# Design review: a minibinder against a Streptomycetaceae sensory transduction regulator

Target, the sensory transduction regulator (possibly a single domain): MTADHEAHPAHVLLHTDWSRLVKQWATTAGLPVHDEDTHVSLDVTRRQAAADDLHVHLTTSSRFLVAFITNGRTLGPGELARAAAAANAWNIEQLMPTLSVWNVRGKQPHLAGVCTLPLLCRMSQNDFDGTASGWVDQATTMFARCREVFRL

Starting 65-residue binder: SFSSTEFIFEFMYQLLGQAEARGADPREVEELLRALRELEADSDDGVDSEEMQRLMSRIEALQSQ

The site spanned target strands carrying His57, Val66, Phe68, Thr70, Trp102 and His110, flanked by loops carrying Asp37 to His39, Ser61 and Ser62. Binder helix 1 lay across the strands, while helix 3 met these loops. All structures and binding outcomes were computed, not measured. Every mutation was in the binder, and the starting design served as the first lead.

## 1. p.Glu6Asp/p.Ile8Glu/p.Glu10Asp

Swapping in these helix 1 mutations gave a weaker predicted binder, with no reliable pose. Ile8 had rested against target Thr38 and His39, and Glu10 against target Trp102; Glu6 had no steady partner. Putting a charge in place of the hydrophobic Ile8 may have been costly.

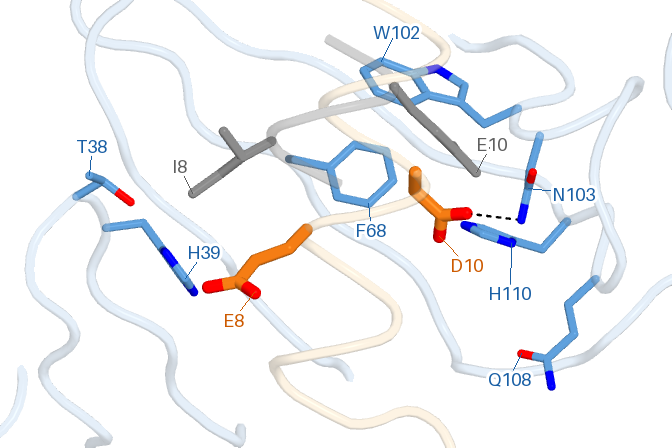
Binder p.Glu10Asp and p.Ile8Glu near target Thr38, His39 and Trp102, with old side chains gray, new ones orange and target residues blue. Throughout, dashed lines are the polar contacts of just the one model drawn; a bond that most other predictions lack is treated as absent in the text.

## 2. p.Ser49Ala/p.Gln53Ile/p.Glu60Asp

Predicted binding deteriorated, and the binder could not be placed confidently. All three mutations lay in helix 3, where Glu60 had hydrogen-bonded to target Ser61 and Ser62. The shorter aspartate may have fallen short of them, although the other mutations also removed polar groups facing the target's loops.

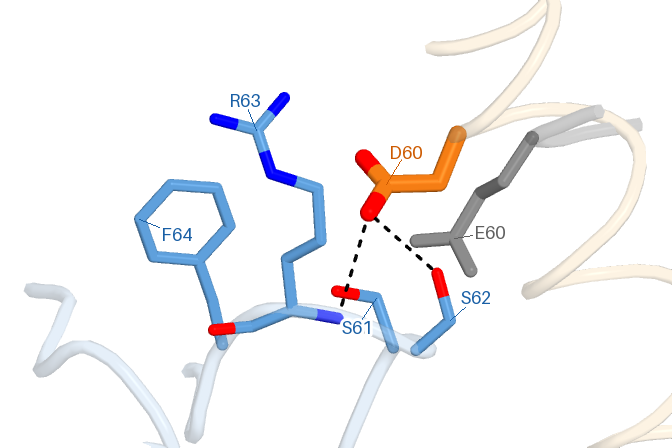
Binder p.Glu60Asp beside target Ser61 and Ser62.

## 3. p.Phe2Ser/p.Ile8Leu/p.Glu60Gln

With these mutations, the target was predicted to be held more weakly, and docking was uncertain. Phe2, in the binder's N-terminal loop, had covered target His57, Thr70 and His110. Losing that ring seemed a likelier cause than the two conservative changes.

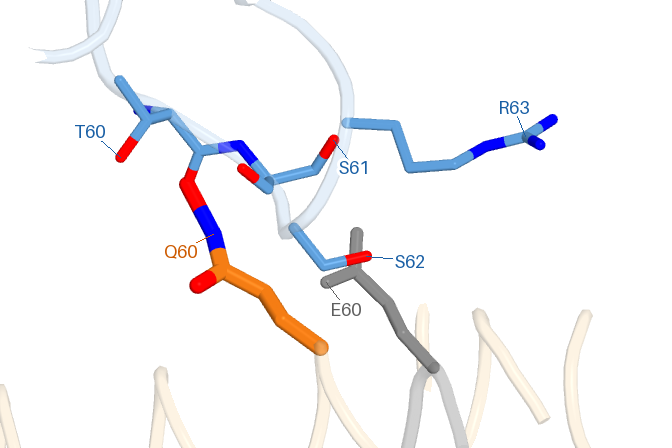
Binder p.Glu60Gln beside target Thr60, Ser61 and Ser62.

## 4. p.Phe7Gln/p.Glu10Asp

This variant came out ahead in the predictions and became the current lead. In helix 1, Gln7 kept phenylalanine's contacts with target His57 and Phe68, gave up Thr70, and hydrogen-bonded to His110. An amide plausibly suited this partly polar patch. Asp10 stayed against target Trp102 but lost the bond to Asn103's backbone. Neither mutation could be credited alone.

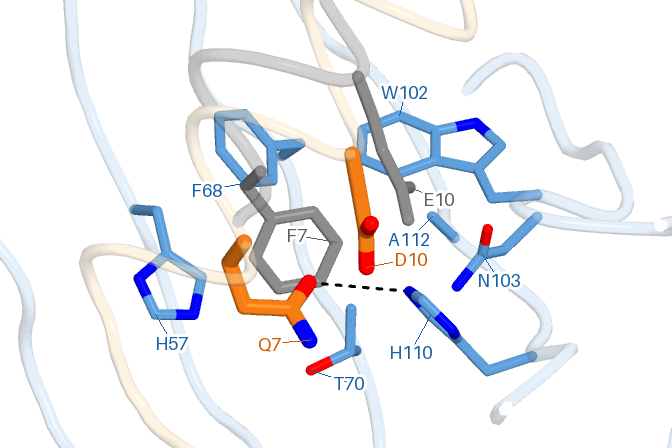
Binder p.Phe7Gln and p.Glu10Asp among target His57, Phe68, Trp102 and His110.

## 5. p.Phe2Ser/p.Phe11Leu/p.Ala41Glu

These substitutions left a much weaker predicted binder without a dependable pose. Binder Phe11, in helix 1, had sat against target Thr59, Val66, Phe68 and Trp102, and Phe2 against target Gly72. Removing both rings probably mattered more than changing Ala41, a helix 2 residue with no steady contact.

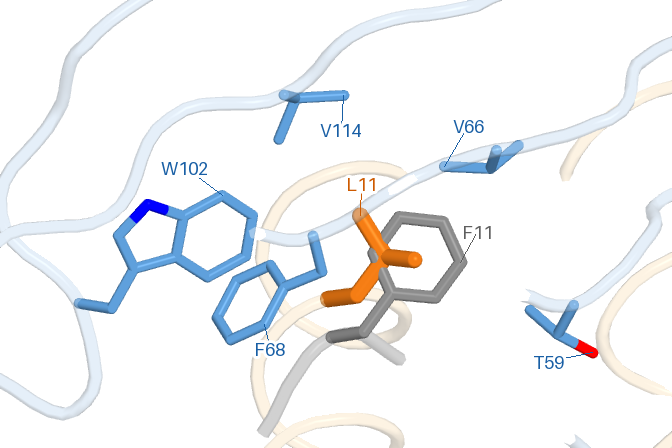
Binder p.Phe11Leu facing target Thr59, Val66, Phe68 and Trp102.

## 6. p.Glu6Leu/p.Phe11Leu/p.Gln14Ile

Modelled binding fell sharply against the current lead, and no convincing complex formed. Binder Glu6 had only grazed target Gln108, whereas Phe11 and Gln14 had both touched target Trp102. Three aliphatic side chains apparently could not replace that mix of aromatic and polar groups.

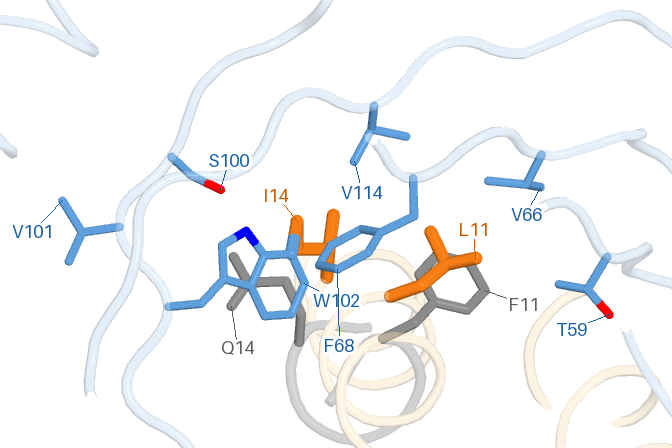
Binder p.Phe11Leu and p.Gln14Ile near target Phe68 and Trp102.

## 7. p.Asp10His/p.Phe11Trp/p.Ser49Arg

The predicted hold on the target became far weaker, with no trustworthy placement. All three side chains grew: binder positions 10 and 11 beside target Trp102, and position 49 beside target Asp37. Crowding was a possible cause, but there was no pose to confirm it.

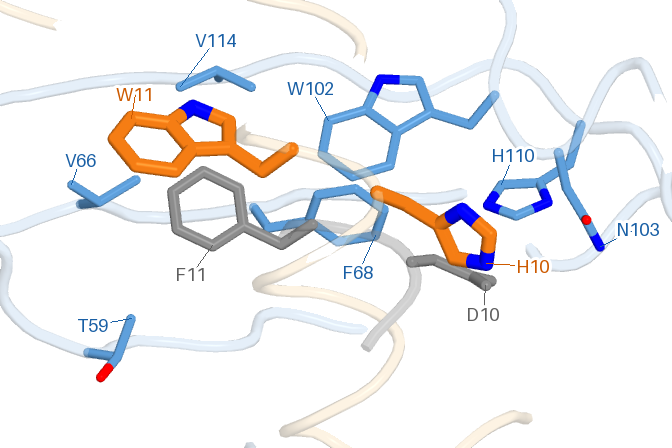
Binder p.Phe11Trp and p.Asp10His near target Phe68, Trp102 and Asn103.

## 8. p.Phe11Asp/p.Gln14Arg/p.Val47Glu

This variant ranked far behind the current lead in prediction and found no settled pose. Binder Phe11 had faced the hydrophobic target residues Val66 and Phe68, and loop residue Val47 had touched target Thr38. Acids at those positions probably resisted burial, obscuring any effect of Arg14.

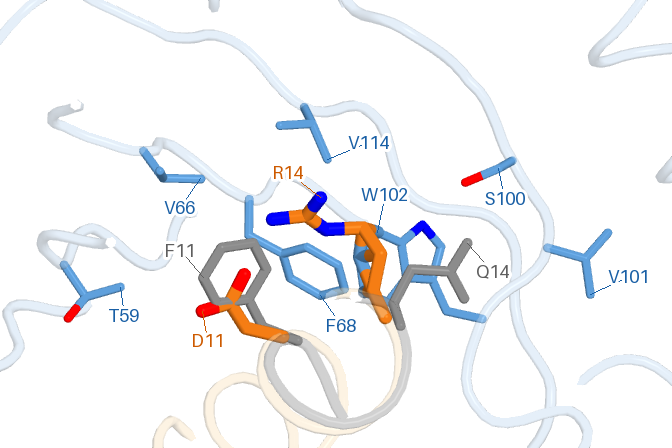
Binder p.Gln14Arg and p.Phe11Asp near target Val66, Phe68 and Trp102.

## 9. p.Gln7Leu/p.Phe11Leu

Swapping in two leucines produced a much weaker predicted binder whose position was uncertain. Leu7 could not reproduce Gln7's hydrogen bond to target His110, and Leu11 offered target Phe68 less surface. Either loss may have contributed.

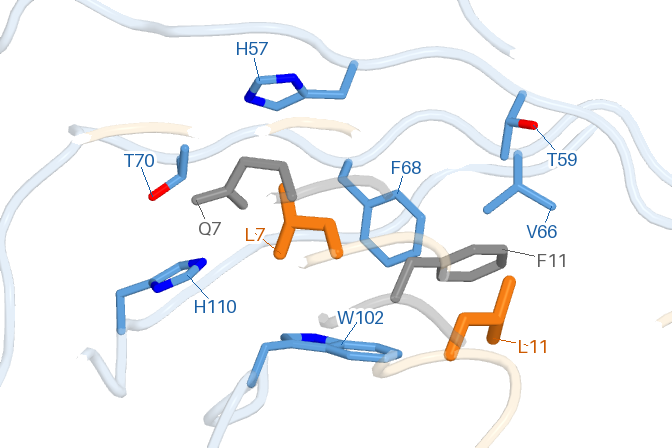
Binder p.Gln7Leu and p.Phe11Leu near target His57, Phe68 and His110.

## 10. p.Ser4Gly/p.Gln14Arg/p.Glu20Arg

Predicted binding improved, and all three helix 1 mutations were carried forward. Arg14 retained contact with target Trp102 and added hydrogen bonds to Ser100 and the Val101 backbone, plausibly through its longer reach. Binder Asp10 also bonded to target Asn103's backbone. Gly4 gave up serine's bond to target His39, and Arg20 had no steady partner. The gain could not be apportioned.

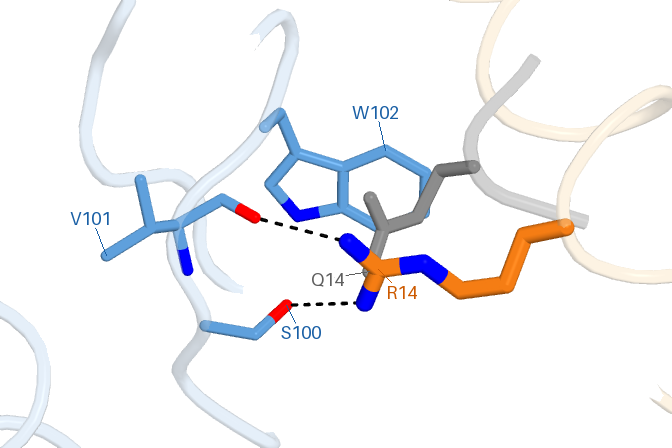
Binder p.Gln14Arg beside target Ser100, Val101 and Trp102.

## 11. p.Glu6Gln/p.Phe11Leu/p.Ser49Lys

The target was predicted to be held about equally tightly, so the current lead stayed. Binder Leu11 kept target Phe68 and Trp102 but lost Val66. Lys49 touched target Asp37 and Thr38, as serine had, and Gln6 brushed target Asn103. Leucine was thus tolerable at position 11 here, though the contacts did not explain why.

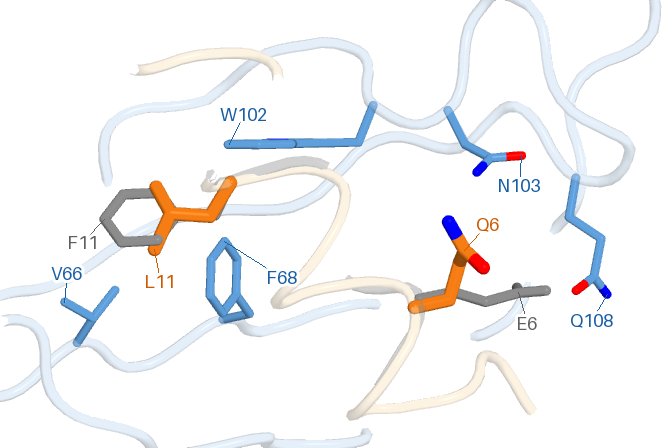
Binder p.Phe11Leu and p.Glu6Gln near target Phe68, Trp102 and Asn103.

## 12. p.Gln7Tyr/p.Ile8Ser/p.Val47Ser

This variant fell far behind in the predictions, with no credible docking. Tyrosine replaced the amide bonded to target His110. The serines removed hydrophobic surface from binder position 8, against target Thr38, His39 and Thr59, and from position 47, against Thr38. Added bulk and lost packing were both plausible causes.

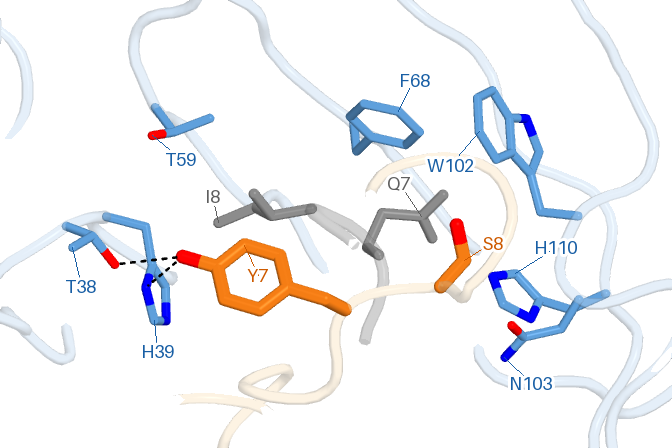
Binder p.Gln7Tyr and p.Ile8Ser near target Thr38, His39, Phe68 and His110.

## 13. p.Ser49Lys/p.Met56Lys/p.Glu60Gln

These helix 3 mutations gave a stronger predicted binder, which became the current lead. Lys49 formed a salt bridge with target Glu36. Lys56 left target Ser61 to touch Thr38 and hydrogen-bond to Thr60, while binder Gln60 bonded to target Thr60 and the Ser61 backbone. Elsewhere, binder Phe2 gained a backbone bond to target Gln108, and Arg14 lost its bond to target Ser100.

Added positive charge plausibly suited the target's acidic loop. Lys49 and Gln60 had each appeared earlier without an overall gain, so the credit belonged to the combination.

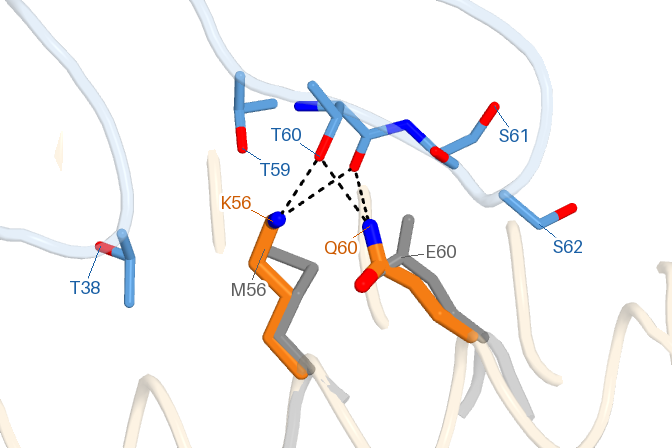
Binder p.Glu60Gln and p.Met56Lys near target Thr38, Thr60 and Ser61, with the old binder laid onto the new pose.

## 14. p.Ser3Glu/p.Phe11Leu/p.Ser64Glu

Computed binding deteriorated greatly. Binder Phe11 had touched target Thr59, Ser61, Val66 and Phe68, but Leu11 reached only Phe68. Both new glutamates made only glancing contact, and binder Phe2 lost its bond to target Gln108. Thinner packing probably contributed, although leucine's tolerance in variant 11 suggested that context mattered.

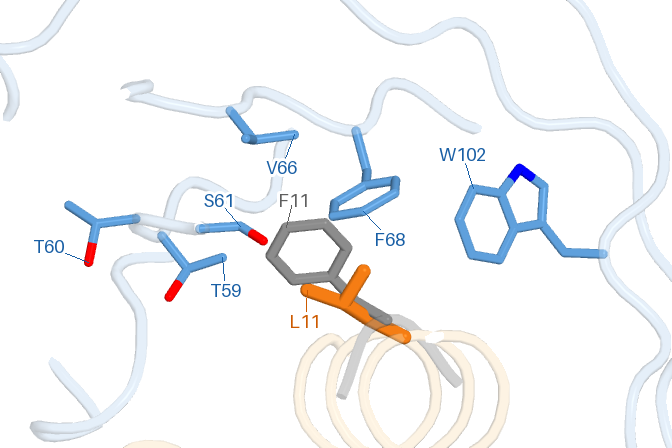
Binder p.Phe11Leu facing target Thr59, Ser61, Val66 and Phe68.

## 15. p.Phe2Met/p.Glu6Ile/p.Phe11Met

The modelled grip on the target weakened greatly. Binder Met2 lost target Thr70 and the backbone bond to Gln108, Met11 lost target Ser61 and Val66, and Ile6 only skimmed the surface. Flexible methionines apparently covered these patches less well than flat rings.

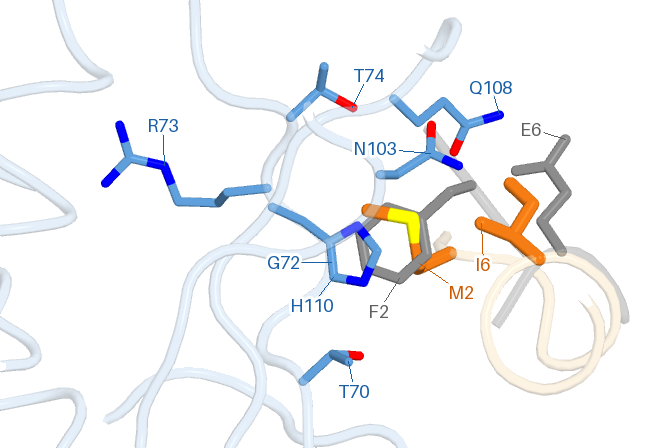
Binder p.Phe2Met and p.Glu6Ile near target Thr70, Gly72, Gln108 and His110.

## 16. p.Phe2Ser/p.Glu6Gln/p.Gln7Phe

This variant came out behind the current lead in prediction. Binder Phe7 packed broadly, adding target Thr70, Trp102 and Ala112 among others, but could not keep the hydrogen bond to His110. Ser2 had no steady contact, and Gln6 remained marginal. The extra packing seemingly did not repay the lost ring and hydrogen bonds.

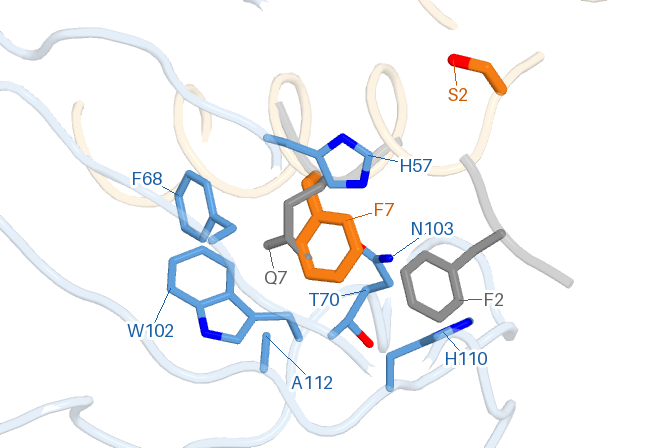
Binder p.Gln7Phe and p.Phe2Ser near target Phe68, Thr70 and His110.

## The best design and what the predictions favored

Variant 13, which also carried the mutations of variants 4 and 10, was best overall. It had a confidently modelled interface and far better predicted binding than the start.

Final binder: SFSGTEQIFDFMYRLLGQARARGADPREVEELLRALRELEADSDDGVDKEEMQRLKSRIQALQSQ

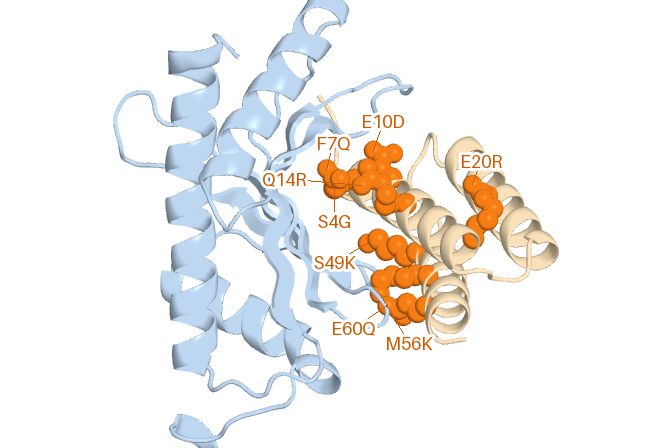
The final complex, with the target pale blue, the binder pale orange and side chains that differ from the start as orange spheres.

The predictions favored phenylalanine at binder position 2, over target Thr70, Gly72 and His110, and at position 11, over target Thr59, Val66 and Phe68. Between them, they favored a hydrogen-bonding Gln7 facing target His110 and a hydrophobic Ile8 against target His39 and Thr59. Binder Asp10 and Arg14 supplied charged side chains beside target Trp102.

On helix 3, they favored long polar side chains: Lys49 opposite target Glu36, with Lys56 and Gln60 bonding around target Thr60 and Ser61.

They disfavored removing the ring at binder position 2 and putting acids or serines in place of Ile8 or Val47. Replacing Phe11 at best broke even and usually came with a large predicted loss. Because every variant combined mutations, each single-position preference remained an inference.